Q: The target is a bacterial DUF86 domain-containing protein, with this sequence: MEKDDAIYVEDIVKACQKIIEYTEDFDADDFIGDSLTQDAVLRNFEVIGEAANKLPWKFVKTYPKFPIKDAIAMRNKVIHEYKNVDLDIVWDTVKKDIPRLLLISKKILKDLDSRTK
The binder is a 65-residue minibinder that starts from this sequence: MLSLAERVYAFARLMIQLAAREEGEDGDGDEDDEEFIRRLAHAVLFALAAARRREEEERRRRRRR

This is the structural model for those sequences.
């Protein structure tokens, strides 16, 4: 377990917190109509993705590769359908999934801090 | 890429498995969990693809100037 792992998880926690903060008073129509907020949210999803990509490979390999077909299908969708439909999914993710990811990431970060002490 | 998408999906599934263990609930395999994985992976992959397009456009603008 490396100290760098905690840094990446900490980045995920902070990105989730920023996404929630930026959209706290928004509804879906507000988000769809506000390109500045859209860009700020997408930047923080980028941070989440980069952190996830850098986490130790042994964490990733611990779990079966069952989602590989879904990942290929999703990548193909992103290449072909990157307009307004994606904004609806982004908004759903912000409201339904980011709070859950934040709680999980905080838990992991606490576990990592306990082990390094 | 395929390895990036695989990592994002594996990350999302890891998050769900950790959440299920902490709550002590038997919620694995739920449609809500599969939707979480798909939505999170989609949003992350979309953001990464958009970032790459912005970088390519910036490089093209610099060359055209």
């Amino acid at each position: 377990m490396e100290k760098d792992d905690a840094i990446y998880v900490e980045d995920i926690v902070k990105a989730c917190q920023k996404i929630i903060e930026y959209t706290e008073d928004f509804d879906a129509d507000d988000f769809i109509g506000d390109s500045l907020t859209q860009d700020a949210v997408l930047r923080n999803f980028e941070v989440i993705g980069e952190a996830a990509n850098k986490l130790p490979w042994k964490f990733v390999k611990t779990y079966p590769k069952f989602p590989i077909k879904d990942a290929i299908a999703m990548r193909n969708k992103v290449i072909h359908e990157y307009k307004n439909v994606d904004l609806d999914i982004v908004w759903d993710t912000v409201k339904k999934d980011i709070p859950r990811l934040l709680l999980i990431s905080k838990k992991i970060l606490k576990d990592l801090d306990s082990r390094t002490k | 890429m395929l390895s990036l998408a695989e990592r994002v999906y594996a990350f999302a599934r890891l998050m769900i498995q950790l959440a299920a263990r902490e709550e002590g609930e038997d919620g694995d395999g739920d449609e809500d969990d599969e939707e979480f994985i798909r939505r999170l992976a989609h949003a992350v992959l979309f953001a990464l693809a958009a970032a790459r397009r912005r970088e390519e456009e910036e490089r093209r603008r610099r060359r055209r100037r």
The structures and the changes in binding described here are all computed by a model that scores predicted interfaces; none is measured. Is the L40Y, H42R variant predicted to be a stronger binder than the start?

A: No, it's predicted to be a much weaker binder, so the start remains the best design so far. Both mutations are in the binder's second helix. Leu40 packs against the target's Leu101, and His42 against the target's Met74 and Ile89. With Tyr40 and Arg42, the model no longer places the binder with confidence, so there are no new contacts to read. One likely factor is that a charged arginine suits the oily Met74 and Ile89 poorly, but the two mutations aren't separated.

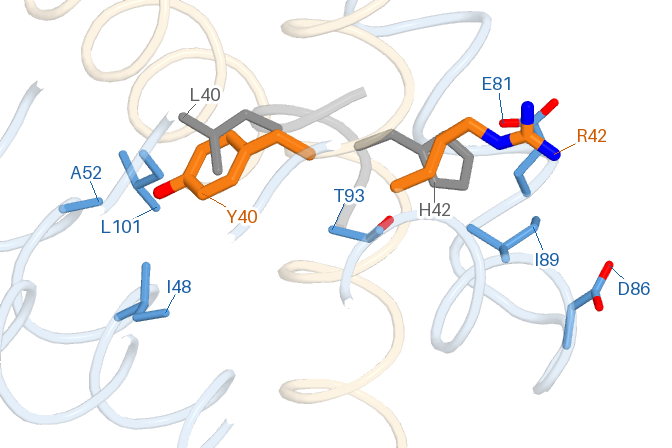
Close-up of H42R and L40Y, with the old side chains in gray, the new ones in orange and target residues including Ile89 and Leu101 in blue. Dashes in these pictures mark polar contacts in a single prediction; the text follows the consensus of the predictions, so the two can differ.

Q: Would the L14E, A51G variant be expected to bind the target less well than the best design so far?

A: No, about as well, by the model's estimate, and the best design so far stays as it was. Leu14, in the binder's first helix, lies against the target's Phe59 and Tyr63, and Glu14 keeps both contacts. In the second helix, Ala51 packs on the target's Glu46, while Gly51 has only a light touch there. Glycine has no side chain to pack, but that contact was probably worth little.

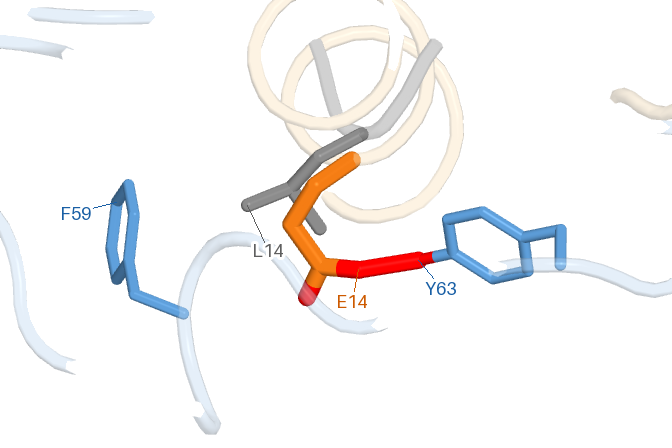
Close-up of L14E beside the target's Phe59 and Tyr63.

Q: Is the pair Y9W and D33L likely to strengthen binding?

A: No, it probably weakens it, so neither mutation is kept. In the first helix, Tyr9 packs on the target's Pro67, Asp70, Ala71 and Met74. In the second, Asp33 forms a salt bridge with the target's Arg100. The model has no reliable placement for the variant, so Trp9's contacts can't be judged. Leu33 has no charge to pair with Arg100, which may be part of the loss.

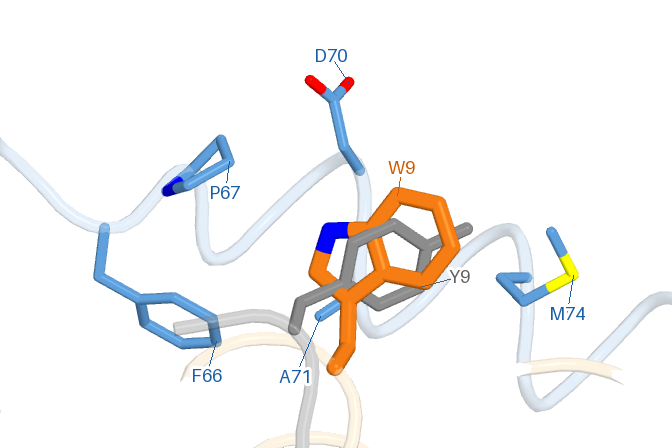
Close-up of Y9W, with the target's Phe66, Pro67, Asp70, Ala71 and Met74.

Q: Is it true that R13Y with H42Y would leave binding to the target unaffected?

A: No, binding is predicted to rise, and both mutations are carried forward. In the first helix, Arg13 packs only on the target's Pro67; Tyr13 also reaches Val60, Tyr63 and Phe66. In the second helix, Tyr42 keeps His42's packing on Met74 and Ile89, adds Lys77, Val78 and Asp86, and hydrogen-bonds to the backbone of Asp86. Broad aromatic rings probably suit these largely hydrophobic patches, though the pair doesn't show which tyrosine matters more.

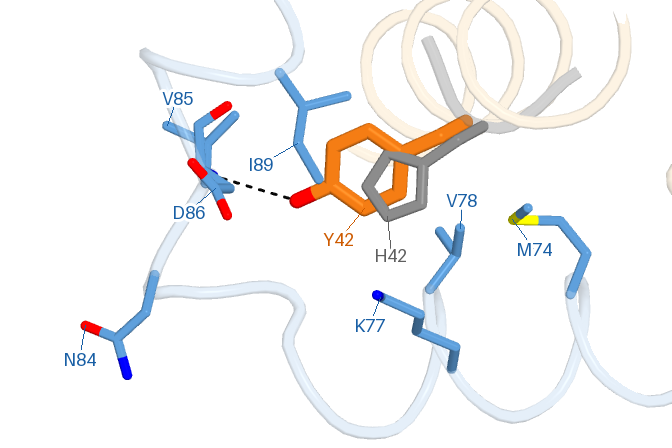
Close-up of H42Y, with target residues including Met74, Val78, Asp86 and Ile89.

Q: Hypothetically, would V44L together with R64P make this binder worse at binding the target or better?

A: Neither, as far as the model can tell, and the best design so far doesn't change. Val44, in the second helix, packs on the target's Ile48. The longer Leu44 adds Phe45 and Gly49. Residue 64, near the binder's C-terminal end, has no steady contact with the target as either arginine or proline. The extra packing from Leu44 doesn't register as a gain, and the contacts don't say why.

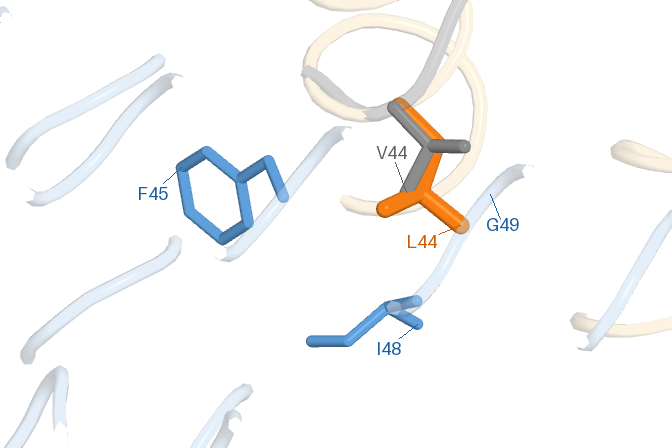
Close-up of V44L, with the target's Phe45, Ile48 and Gly49.

Q: Is the A5W, R7Y variant predicted to be a stronger binder?

A: No, it's expected to be a weaker one, and it is dropped. Both residues are in the first helix. Trp5 keeps Ala5's packing on the target's Arg75 and adds Val78. Tyr7 still packs on the target's Trp57, as Arg7 does, but Arg7's hydrogen bond to Asn53 is gone. Losing that polar contact may outweigh the extra packing at position 5.

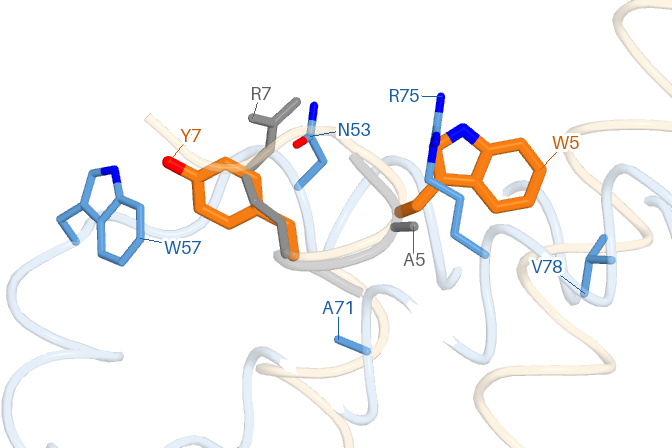
Close-up of R7Y and A5W, with the target's Asn53, Trp57, Ala71, Arg75 and Val78.

Q: Would the E6D, F36H variant be expected to bind the target less well than the best design so far?

A: No, about as well, according to the prediction, so the best design so far stands. In the first helix, Glu6 packs on the target's Ile68, Ala71 and Ile72; the shorter Asp6 makes only glancing contacts in that area. In the second helix, Phe36 packs on Asp97, Arg100 and Leu101, whereas His36 hydrogen-bonds to Asp97. That polar contact may make up for the lost packing.

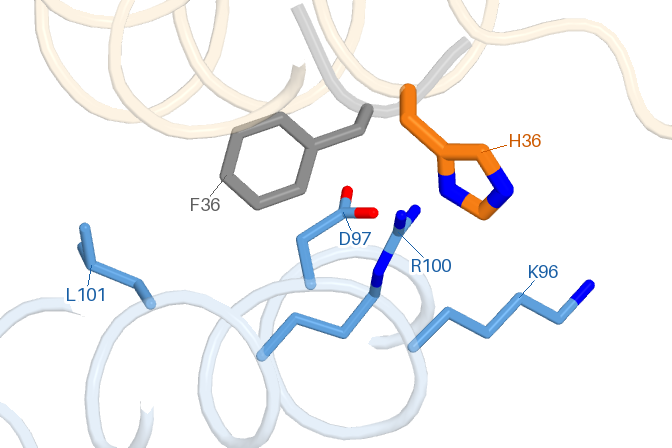
Close-up of F36H, with the target's Lys96, Asp97, Arg100 and Leu101.

Q: Is the trio L2P, A43V and F46R likely to strengthen binding?

A: Yes, likely, the model predicts, and all three mutations join the best design so far. Pro2, in the loop before the first helix, packs on the target's Trp57 just as Leu2 does. The other two are in the second helix. Val43 keeps Ala43's contacts with Phe45 and Thr93 and adds Ile89 and Val90. Phe46 packs on Leu42, Tyr82 and Val85; Arg46 keeps Val85, gains Val78, forms a salt bridge with Glu81 and hydrogen-bonds to the backbone of Lys83. The new charge pairing at 46 and fuller packing at 43 are plausible reasons, but their shares can't be told apart.

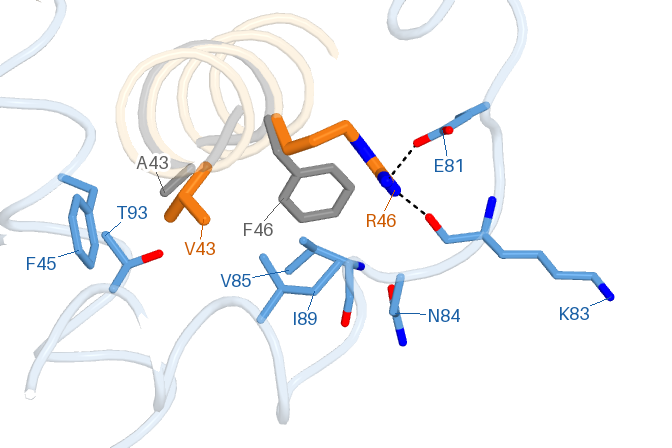
Close-up of F46R and A43V, with target residues including Phe45, Glu81, Lys83 and Ile89.

Q: Is it true that S3D with F11L would leave binding to the target unaffected?

A: No, binding is predicted to drop sharply, so both are rejected. Ser3, in the opening loop, only grazes the target's Arg75, while Asp3 forms a salt bridge with it. In the first helix, Phe11 packs on the target's Ile12, Ala52, Leu55 and Leu101; Leu11 keeps only Ile12 and Ala52. The smaller side chain probably fills this hydrophobic pocket less well, at a cost the new salt bridge doesn't repay.

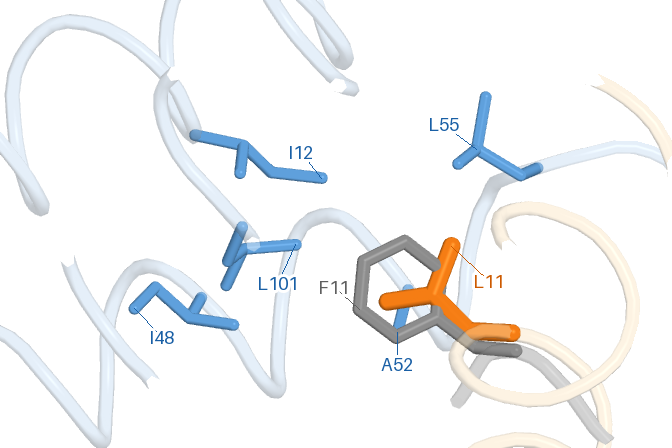
Close-up of F11L, with the target's Ile12, Ile48, Ala52, Leu55 and Leu101.

Q: Hypothetically, would A5V and R7Q together make this binder worse at binding the target or better?

A: Worse, in the model's view, so the best design so far is unchanged. In the first helix, Val5 keeps the packing on the target's Arg75 and adds Met74. Arg7 now hydrogen-bonds to Asn53 and to the backbones of Asn53 and Leu55, and packs on Asn53 and Trp57. Gln7 retains only a hydrogen bond to Asn53. The shorter, uncharged glutamine probably can't replace all that arginine does here.

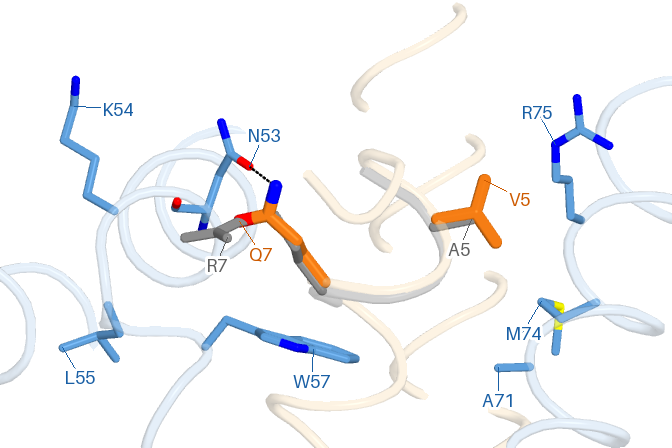
Close-up of R7Q and A5V, with target residues including Asn53, Leu55, Trp57 and Arg75.

Q: Is the I16A, A47V variant predicted to be a stronger binder?

A: Yes, stronger, by prediction, and both mutations are carried forward. Residue 16, in the first helix, barely meets the target's Arg100 as either isoleucine or alanine. In the second helix, Ala47 packs on the target's Phe45 and Glu46, and Val47 adds Leu42. Elsewhere, the binder's Glu23 gains a salt bridge with Arg100 while Glu22 loses one with Lys107. The larger hydrophobic side chain at 47 may account for the gain, though I16A isn't tested apart from it.

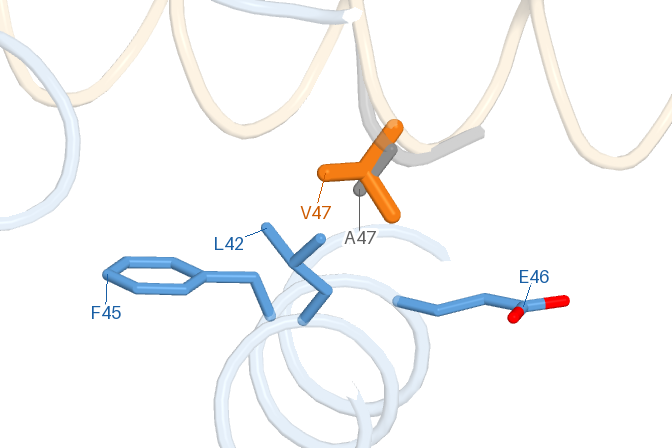
Close-up of A47V, with the target's Leu42, Phe45 and Glu46.

Q: Would the L14W, A51N variant be expected to bind the target less well than the best design so far?

A: Yes, less well, the model predicts, and neither mutation is kept. Trp14 holds Leu14's contacts with the target's Phe59 and Tyr63 and adds Ile108. Asn51 keeps the packing on Glu46 and adds a hydrogen bond to it. The two sites themselves therefore don't explain the drop. Other contacts do fade, including the binder Arg7's hydrogen bond to Asn53, so the bulky tryptophan may disturb its surroundings.

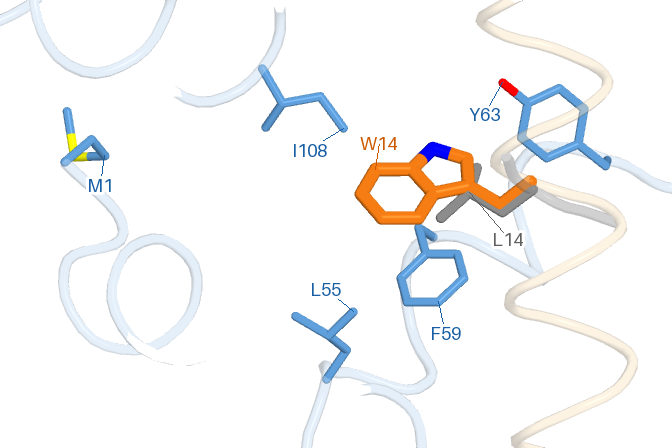
Close-up of L14W, with target residues including Phe59, Tyr63 and Ile108.

Q: Is the combination of L14R, D30N and V44L likely to strengthen binding?

A: Yes, likely, by the model's prediction, and this variant becomes the best design so far. In the first helix, Arg14 keeps Leu14's packing on the target's Phe59, swaps Tyr63 for Val60 and Thr62, and hydrogen-bonds to the backbone of Phe59. Residue 30, in the loop between the helices, has no steady target contact before or after. In the second helix, Val44 only brushes Phe45, Ile48 and Gly49, while Leu44 packs on all three. Arginine's ability to combine packing with a hydrogen bond may help, but three mutations arrive together and none can claim the gain.

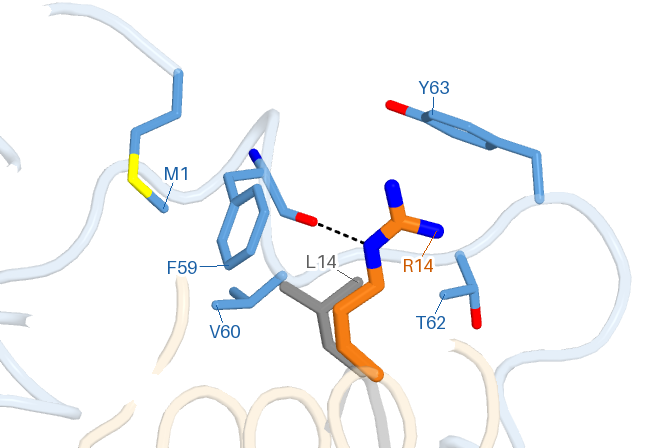
Close-up of L14R, with target residues including Phe59, Val60, Thr62 and Tyr63.

Q: Is it true that D32E with A50Q would leave binding to the target unaffected?

A: Yes, essentially unaffected, on the model's reckoning, so the best design so far stays put. Both residues are in the second helix. Glu32 has the same charge as Asp32 and the same faint contact with the target's Arg100. Ala50 has no steady contact, whereas Gln50 hydrogen-bonds to the backbone of Lys83. Why that added bond brings no visible benefit isn't clear from the contacts.

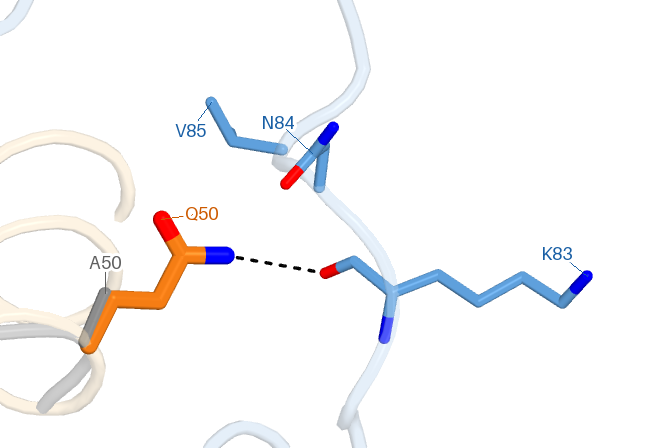
Close-up of A50Q, with the target's Lys83, Asn84 and Val85.

Q: Hypothetically, would R38A and E57D together make this binder worse at binding the target or better?

A: Neither better nor worse, the prediction says, and the best design so far is kept. Both residues are in the second helix. Residue 38 only grazes the target's Met74, as arginine or as alanine, and residue 57 has no steady contact in either form. With so little contact at either site, there is probably little to lose.

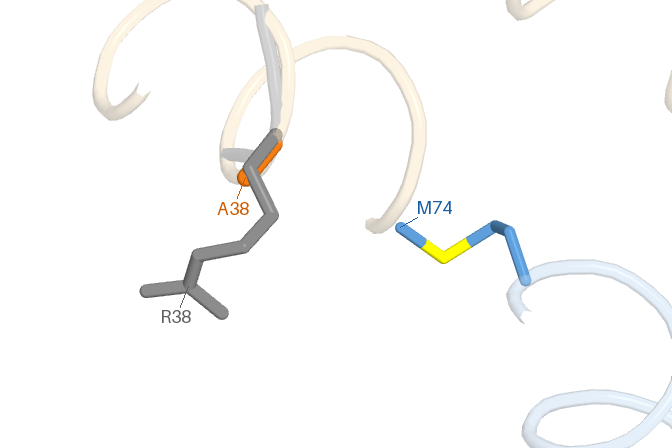
Close-up of R38A beside the target's Met74.

Q: Is the R38A, A49L variant predicted to be a stronger binder?

A: No, it's predicted to bind about as well, so nothing changes. In this model Ala38 loses even the faint touch on the target's Met74. Leu49, also in the second helix, meets Val78 as lightly as Ala49 does. Nearby, the binder's Tyr42 gives up Lys77 and Glu81 but gains Val85 and a hydrogen bond to the backbone of Asp86, a reshuffle that may roughly balance out.

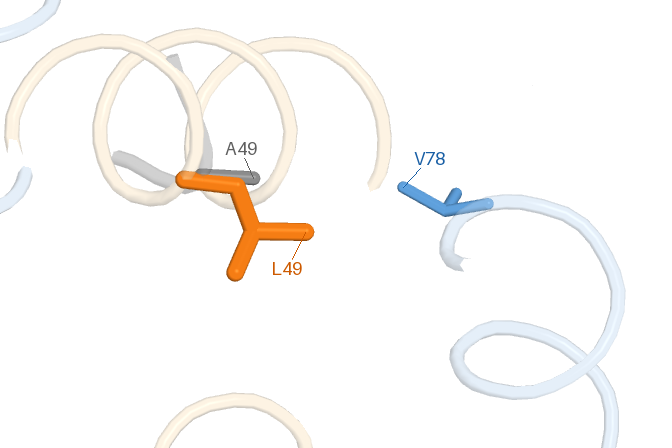
Close-up of A49L beside the target's Val78.

Q: Would the E6Q, Q17E variant be expected to bind the target less well than the best design so far?

A: No, about as well, the model suggests, and the best design so far holds. Both residues are in the first helix. Glu6 packs on the target's Ile68, while Gln6 spreads light touches over Trp57, Phe66, Ile68 and Ala71. Residue 17 barely reaches Thr62 in either form. Neither site seems to carry much of the predicted binding.

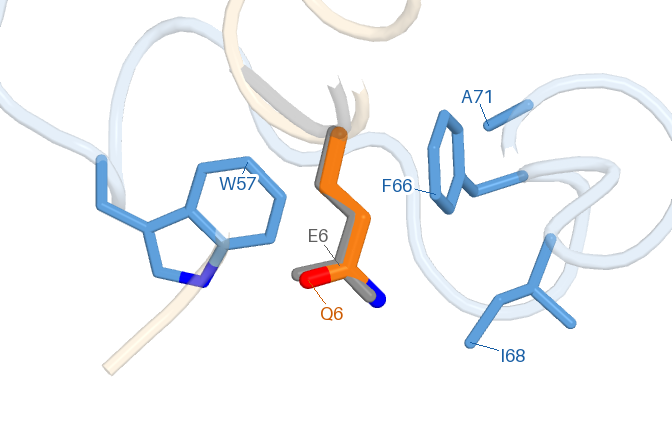
Close-up of E6Q, with the target's Trp57, Phe66, Ile68 and Ala71.

Q: Which design is the best overall, and what does it carry?

A: The L14R, D30N, V44L variant, which also holds the earlier L2P, R13Y, I16A, H42Y, A43V, F46R and A47V. It is predicted to bind far better than the start, and its sequence is: MPSLAERVYAFAYRMAQLAAREEGEDGDGNEDDEEFIRRLAYVLLRVLAAARRREEEERRRRRRR

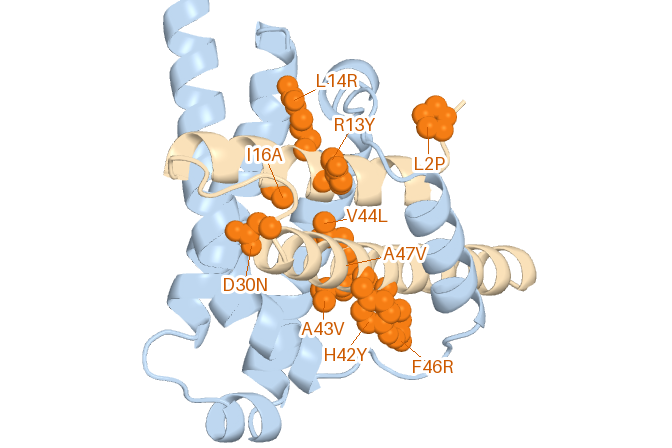
The whole final complex, with the target in pale blue, the binder in pale orange and the side chains that differ from the start as orange spheres.

Q: So what does this target want from a binder?

A: The predictions favor two helices that set hydrophobic side chains into the target's oily patches and polar ones at their edges. In the first helix, keep a large aromatic at 11, against Ile12, Ala52, Leu55 and Leu101: the variant with leucine there is predicted to fall sharply, though S3D comes with it. Keep arginine at 7, by Asn53 and Trp57; tyrosine and glutamine both accompany predicted losses, each time alongside a change at 5. Tyrosine at 13 and 42 accompanies a predicted gain, as a pair.

In the second helix, valine at 43 and 47 and arginine at 46, near Glu81, all belong to variants predicted to improve, but none is tested alone. Leucine at 44 is neutral in one variant and part of a gain in another. Position 14, by Phe59, accepts glutamate and does well with arginine, while tryptophan appears in a variant predicted to be weaker.

Be wary of altering Leu40, Tyr9 or Asp33, whose changes come only in pairs predicted to weaken binding, and of putting arginine at 42. Expect little from positions 6, 17, 32, 38, 49, 50, 57 and 64, where the changes tried make no clear difference. An added contact is no guarantee either: several variants gain one and are still predicted to do no better, or worse.